Designing a minibinder against a DUF3828 protein

The target was a DUF3828 domain-containing protein from Sphingomonadales, possibly one domain of it: MMKILRGTVLALAAVALPVSPAWADEDDDILAAAQAAFAPYQSEEPWTGPDWDMPIFSSETKALVDEWKAGLSDEDVEDLNSFSWLCQCQDFDPNSFLVELEVNHAEGTDVSTVDARAGFGPDRNDLAESELYMLRENGRWTLDDIVSESFPKGLKVELVAAIAAHKARPAEADEGAE

The starting binder had 64 residues: PGYSLIVVRRDDDDGRRRYRFVFIDGDNVEVYDADDEDEVDDLLDEFLDLNPDEFLELLRRRFR

In silico complex, binder last:
Amino acid sequence: MMKILRGTVLALAAVALPVSPAWADEDDDILAAAQAAFAPYQSEEPWTGPDWDMPIFSSETKALVDEWKAGLSDEDVEDLNSFSWLCQCQDFDPNSFLVELEVNHAEGTDVSTVDARAGFGPDRNDLAESELYMLRENGRWTLDDIVSESFPKGLKVELVAAIAAHKARPAEADEGAE
Amino acid sequence: PGYSLIVVRRDDDDGRRRYRFVFIDGDNVEVYDADDEDEVDDLLDEFLDLNPDEFLELLRRRFR
Repeated sequence: MMKILRGTVLALAAVALPVSPAWADEDDDILAAAQAAFAPYQSEEPWTGPDWDMPIFSSETKALVDEWKAGLSDEDVEDLNSFSWLCQCQDFDPNSFLVELEVNHAEGTDVSTVDARAGFGPDRNDLAESELYMLRENGRWTLDDIVSESFPKGLKVELVAAIAAHKARPAEADEGAE
Repeated sequence: PGYSLIVVRRDDDDGRRRYRFVFIDGDNVEVYDADDEDEVDDLLDEFLDLNPDEFLELLRRRFR
């Protein structure tokens, strides 16, 4: 039986609970998308796969992730594949994970940001801070970029740089005539 | 068994700051709304200090 992201749907289901009419509908959709990105950190059976395999990214960012992944070998450990991007950490305790989110959106636009503070432990001053750049594509809000201490110019800039670095290496094929 | 807290901050249509707590304890999910930032900050500090049963009881008492 596969480990499935549906086992973490409890956080998504909580977001899908009845929404007060006093809240803007578009902000609820943005929030649900941002919360889905953190759901793996908050389940009894935490997601053990990499952040870059989550089905949360915009089309452009997904394409960059796919290209970056295609350049990896099974034995490579790089900066980007050495930590979990959303918590900016290598280890976390899913049993006491806190997420604070603030949506910044002008109604009727296809772009928004979510200020996120996330982490665990006893001190809220130690939470990892990030700005999530959200993009609406085909009626669905997606994660387009992450700006944080780990990605001060954004995740997309880091992906482009990593892809370029892969292309500058000798070919990974053992047969070597490239 | 694990537990976690999601806190959402947003402005409503009147420009007033609103807060929603989503408390998750295994299969149990409880959602609460608040509008007082000092109360929210106090609850977040309590989340870090209390065990899950104590925190859930605190939430239920405050938001009956």

The site comprised the target's strand from S96 to V103, helical residues including L31, Q35 and Q42, and nearby loop residues such as P94 and R124. All structures and binding effects here were computed, and none was measured. The starting binder, which could not be placed on the target with confidence, served as the first working design.

On a quick pass, D27G in a binder loop was predicted to be about neutral for binding. Neither version had a reliable pose, and the substitution was not kept.

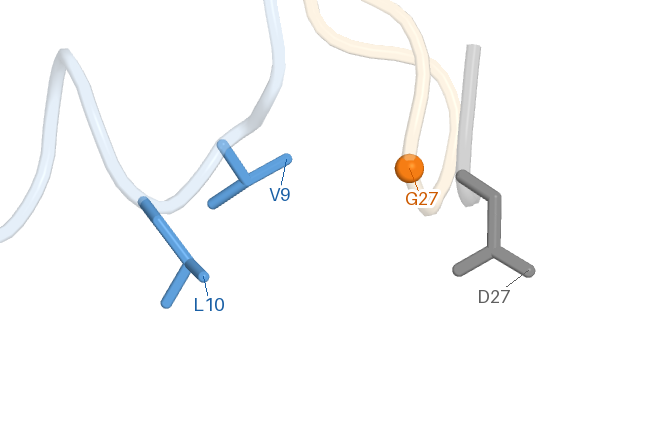
Binder D27G near target V9 and L10, with the old side chain gray, the new one orange and target residues blue. In every panel, a dashed line is a polar contact in that particular model; only those that persist from model to model count as bonds in the text.

For R17D, in the binder's second strand, together with D27R, the computed result was weaker binding. The charge reversals gave no dependable pose to interpret and were dropped.

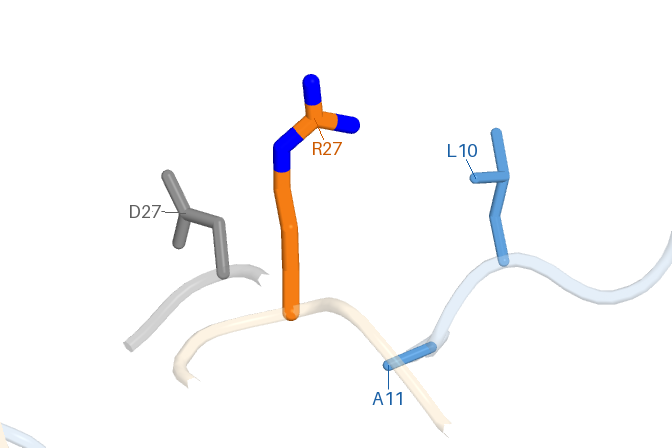
Binder D27R near target L10 and A11.

Under R9Y and R18Q, in the first and second strands, predicted affinity held about steady. A pose did emerge: binder Y9 hydrogen-bonded to target E100 and paired its backbone with L101 and V103, while binder Q18 rested on target W23. With no clear gain, the working design stayed unchanged.

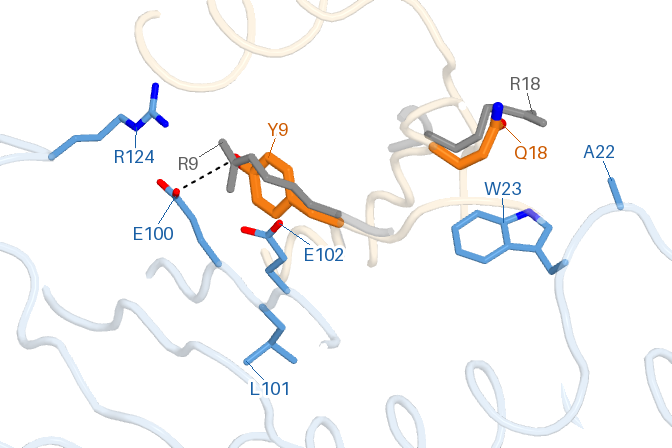
Binder R9Y and R18Q with target W23, E100, L101 and E102.

The expected effect of R10E, in the first strand, was detrimental. Placement remained uncertain, so contacts could not explain why, and arginine stayed.

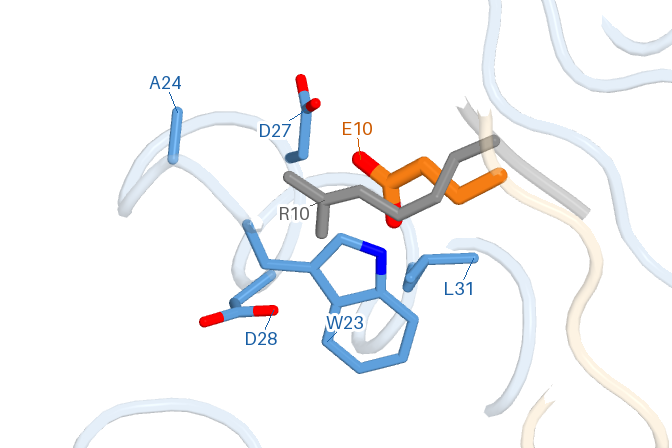
Binder R10E near target D27, D28 and L31.

R18E seemed to leave predicted binding much as it was. This charge reversal also failed to settle the pose and was left behind.

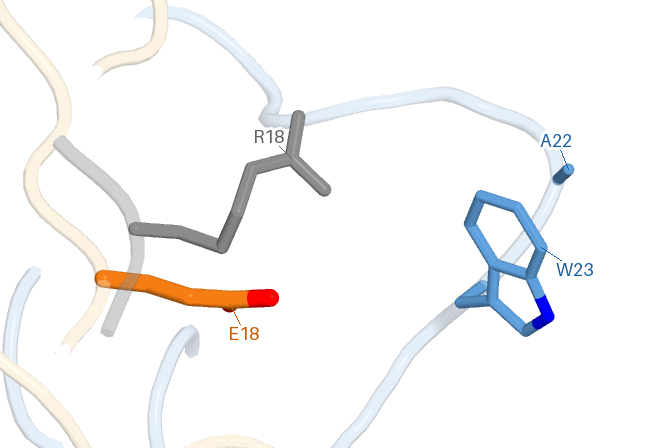
Binder R18E near target A22 and W23.

S4T, in the first strand, was computed to bind more tightly and became the working design. The binder now had a credible pose, with its T4 against target F97. Threonine adds a methyl group and favors strand conformations, so it may have both improved packing and steadied the strand.

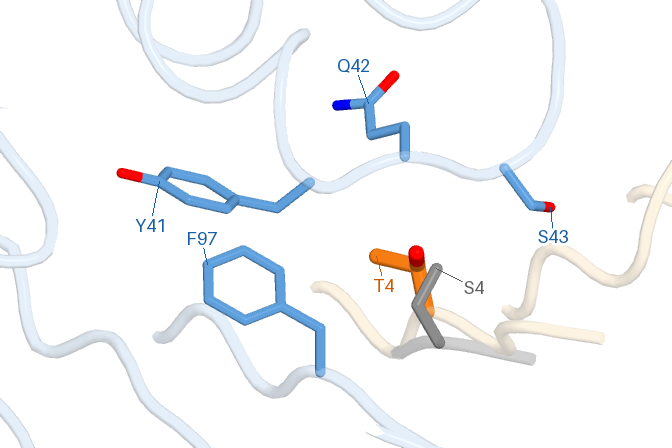
Binder S4T with target Q42 and F97.

With R9Y and R10H, modelled affinity went down. Binder R9 had formed a salt bridge with target E100, and binder R10 another with target D28. The variant lacked a reliable pose, perhaps from losing both positive charges beside acidic residues, and was discarded.

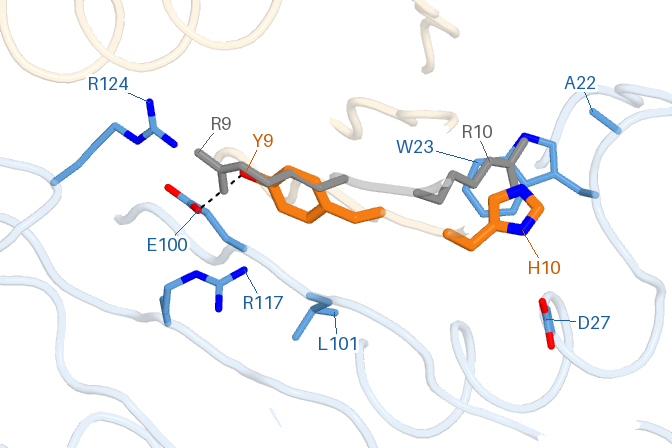
Binder R9Y and R10H near target D27, E100 and L101.

The predicted effect of L5E with R17G was strongly detrimental. Binder L5 had packed on target L98 and made backbone hydrogen bonds with F97 and V99, while binder R17 had a salt bridge to target E102. A charge against leucine and a flexible glycine within a strand could each explain why the pose became uncertain. Neither was kept.

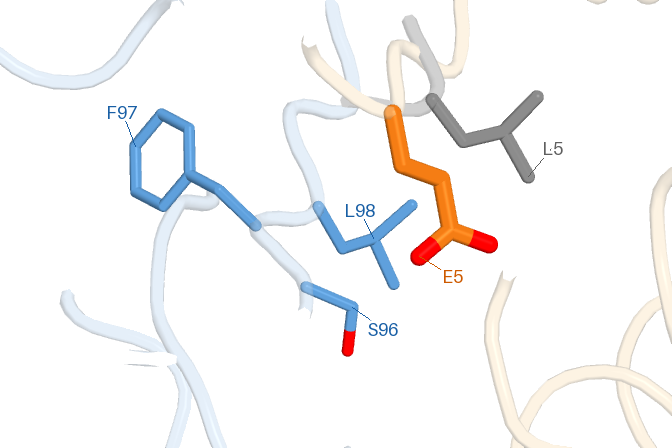
Binder L5E near target S96, F97 and L98, with the variant laid onto the earlier design's pose.

At a first look, G2H, R10Y, D13G and Y32R together helped predicted binding, and all were carried forward. In the binder's opening loop, G2 had offered a backbone hydrogen bond to target S43, whereas H2 brought a ring against target P94. Binder Y10 gave up the salt bridge to target D28 and only grazed D27 and V103. Positions 13 and 32 made no lasting contact before or after. The pose shifted, bringing binder V8 onto target L101. Extra packing may have outweighed the lost charge pair, but no single substitution could be credited.

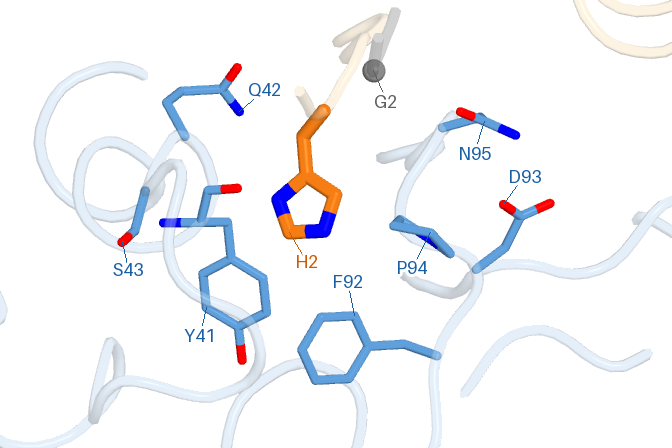
Binder G2H with target S43, P94 and N95.

For P1E with D41W, the calculation gave much weaker binding. Binder P1 had lain against target E44, and D41, in the binder's first helix, had formed a salt bridge with target R124. Placing acid beside acid or removing that bridge might have cost the variant its dependable pose. It was set aside.

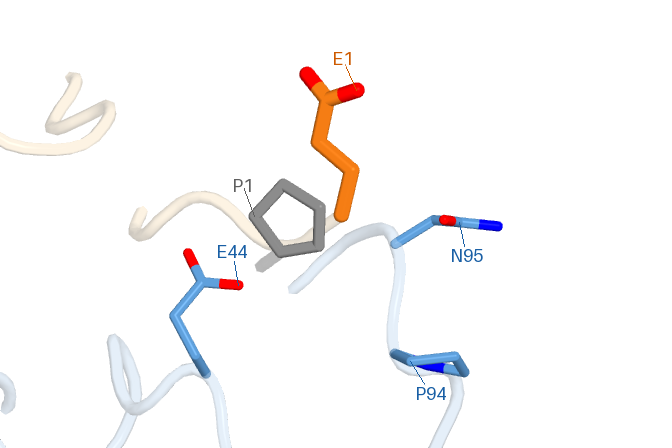
Binder P1E near target E44, P94 and N95, with the variant laid onto the earlier design's pose.

Under V8L and L44V, predicted affinity went up, and both entered the working design. Binder L8 met target L31 and L101 as valine had, possibly filling the space better. The smaller V44, in the first helix, kept target L98 and R124 but let go of E100. As the pose shifted, binder V7 gained packing on target E100 and binder R17 on E102, while binder I6 left L101. The two substitutions' contributions could not be separated.

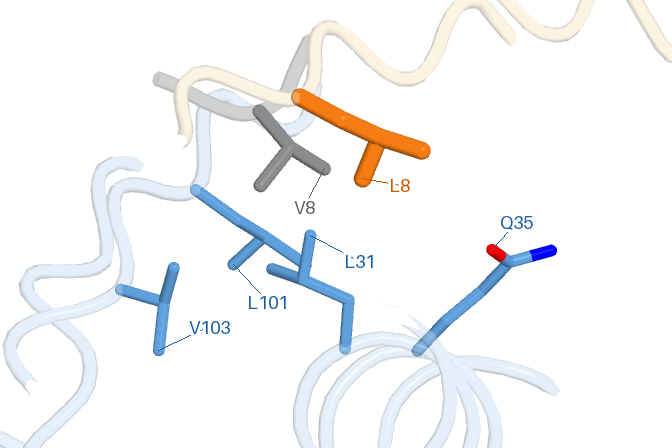
Binder V8L with target L31, L101 and V103.

The modelled effect of I6L, R9L, D14K and F47M was severely detrimental, and they were dropped. Binder I6 had packed on target Q35 and V99, binder R9 had bridged to target E100, and the ring of binder F47 had covered target S96 to L98. Only D14 had lacked a steady contact. With so much of the interface altered, the resulting uncertain pose had no single evident cause.

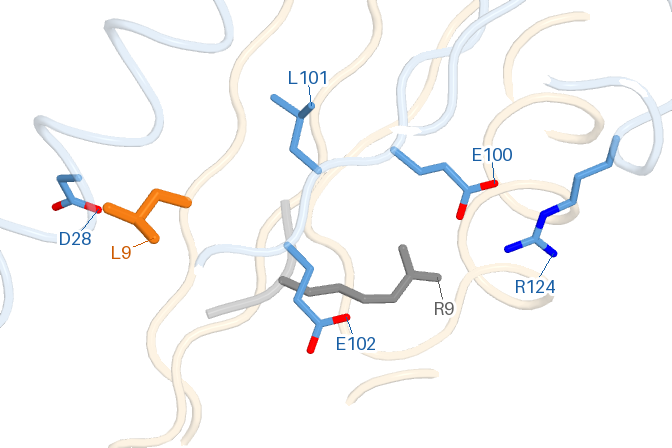
Binder R9L near target E100, E102 and R124, with the variant laid onto the earlier design's pose.

L8F with D11R appeared to help predicted binding, and this variant became the working design. Binder F8 retained target L31 and L101 and also reached Q35, while position 11 only brushed target D27 with either side chain. Binder H2 gained a hydrogen bond to the backbone of target Y41, binder I6 and Y10 packed on target L101 and V103 respectively, and binder R17 lost its packing on E102. The larger ring plausibly fitted the surface between the target's helix and strand, although D11R may have contributed.

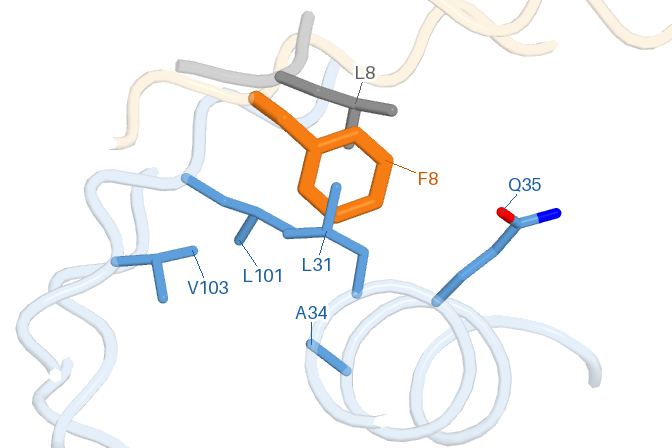
Binder L8F with target L31, Q35 and L101.

R9I with L58E was computed to bind far more weakly and was not kept. Binder I9 preserved the backbone bonds to target L101 and V103 but lost the salt bridge to E100; relief from the like charge of target R124 apparently did not compensate. Position 58, in the second helix, had no steady target contact either way. The pose shifted, and binder H2, T4 and I6 lost contacts with target P94, Q42 and L101 respectively.

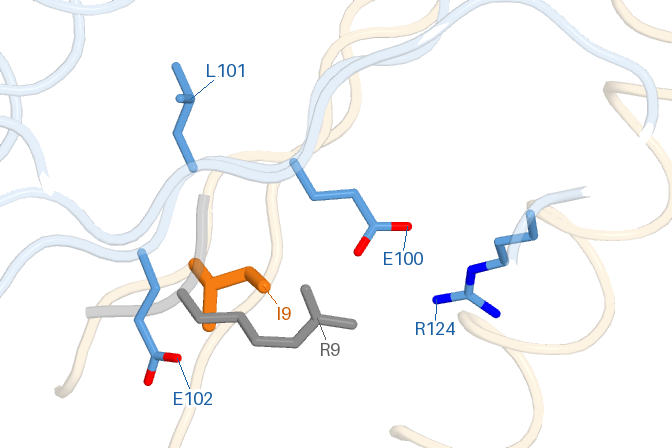
Binder R9I with target E100, L101, E102 and R124.

With P1S and R9I, expected affinity fell sharply, so the working design stood. Binder position 1 barely met the target as either residue. The bridge to target E100 again vanished, and the shifted pose cost binder T4 its hydrogen bond to target Q42 and loosened binder I6 and Y10. This recurrence pointed toward R9I.

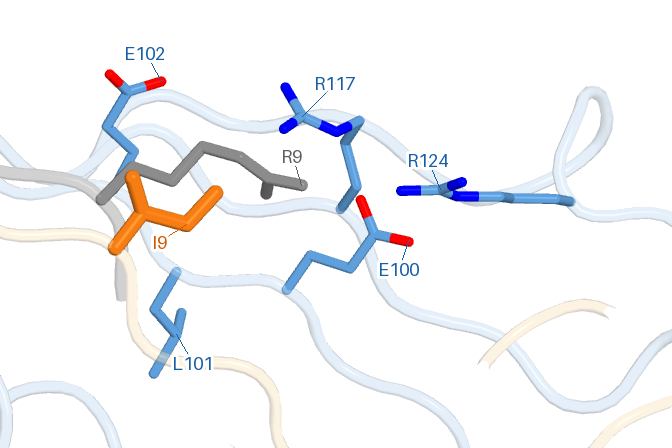
Binder R9I with target E100, E102, R117 and R124.

The predicted effect of I6T with R9I was strongly detrimental, and both were discarded. The smaller, polar binder T6 hydrogen-bonded to target Q42 and kept V99, but left Q35 and L101. The pose moved, binder T4 lost target Q42 and F97, and binder H2 lost Y41. R9I was never tried alone, but its repeated association with large losses suggested that the bridge to target E100 helped position the strand.

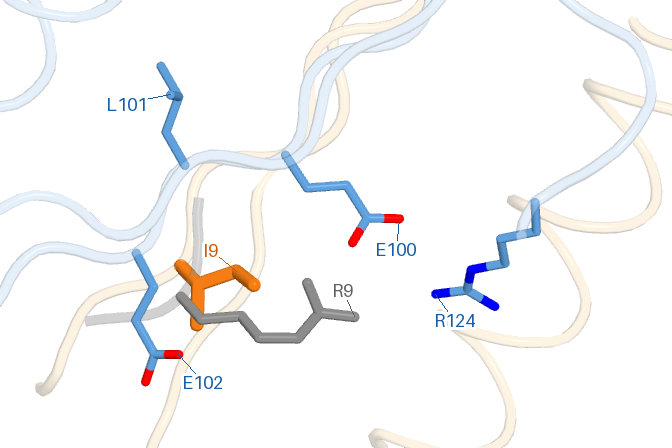
Binder R9I with target E100, L101, E102 and R124.

I6F, V31W, V44F and L48F together seemed to hurt predicted binding badly and were not adopted. The new rings reached further: binder F6 to target F38 and Q42, F44 to E100 and L127, and F48 to F120 through P122. Position 31 stayed clear of the target. However, the pose shifted, binder H2 and T4 lost hydrogen bonds to target Y41 and Q42, and binder Y10 left V103. The added bulk may have pried the binder from its earlier fit.

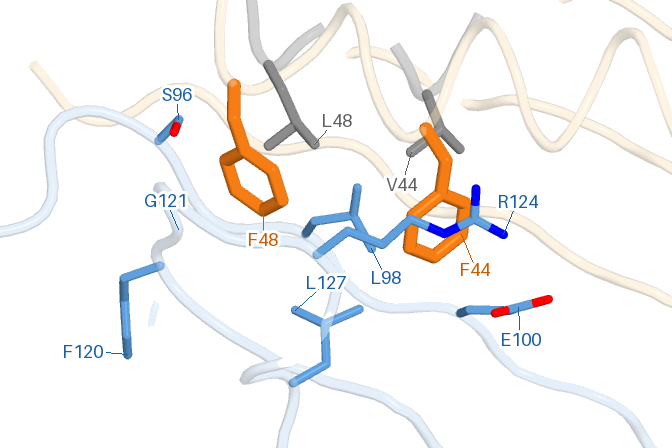
Binder L48F and V44F with target L98, E100, F120 and L127.

For L5V, I6Q, R11D and R32M, computed binding was much weaker, with no trustworthy pose, and none was retained. Shortening binder L5 and making I6 polar probably undermined their packing on target L98 and V99. Binder position 11 also regained a negative charge near target D27, while R32 had made no steady contact.

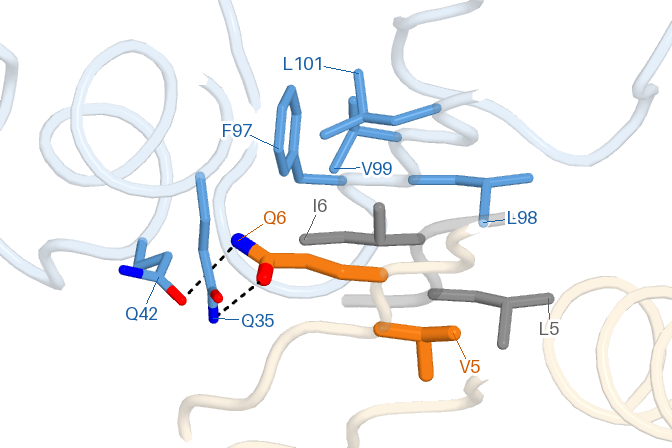
Binder I6Q and L5V near target Q35, L98, V99 and L101.

The best design overall was the one reached with L8F and D11R. It differed from the start by G2H, S4T, V8F, R10Y, D11R, D13G, Y32R and L44V, and had a confidently modelled interface and far better predicted binding: PHYTLIVFRYRDGDGRRRYRFVFIDGDNVEVRDADDEDEVDDLVDEFLDLNPDEFLELLRRRFR

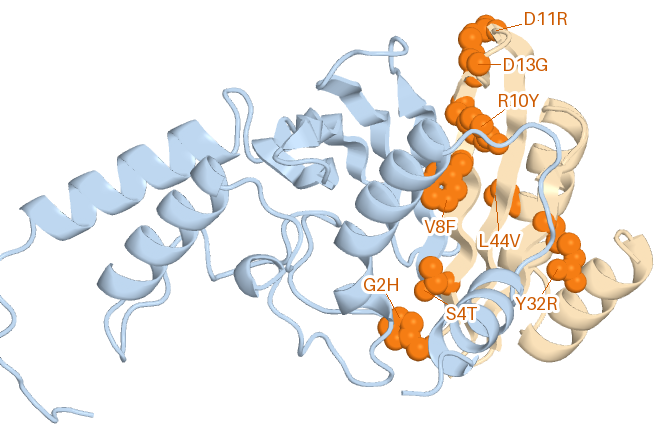
The final complex, with the target pale blue, the binder pale orange and side chains that differ from the start as orange spheres.

For this target, the predictions favor a binder strand whose backbone, at positions 3, 5, 7 and 9, pairs with target N95 to V103. Along it they favor threonine at 4 against target Q42 and F97, hydrophobic leucine and isoleucine at 5 and 6 against L98 and V99, and an aromatic ring at 8 against L31, Q35 and L101. Histidine at 2 and tyrosine at 10 supply packing at the ends. The preferred charge pairs join binder R9 to target E100, binder R17 to target E102, and binder D41 to target R124, while binder V44, F47 and L48 cover target L98. Although mostly tested in combination, the changes to avoid appear to be removing those charges, putting polar side chains at 5 or 6, and crowding 6, 44 and 48 with rings all at once.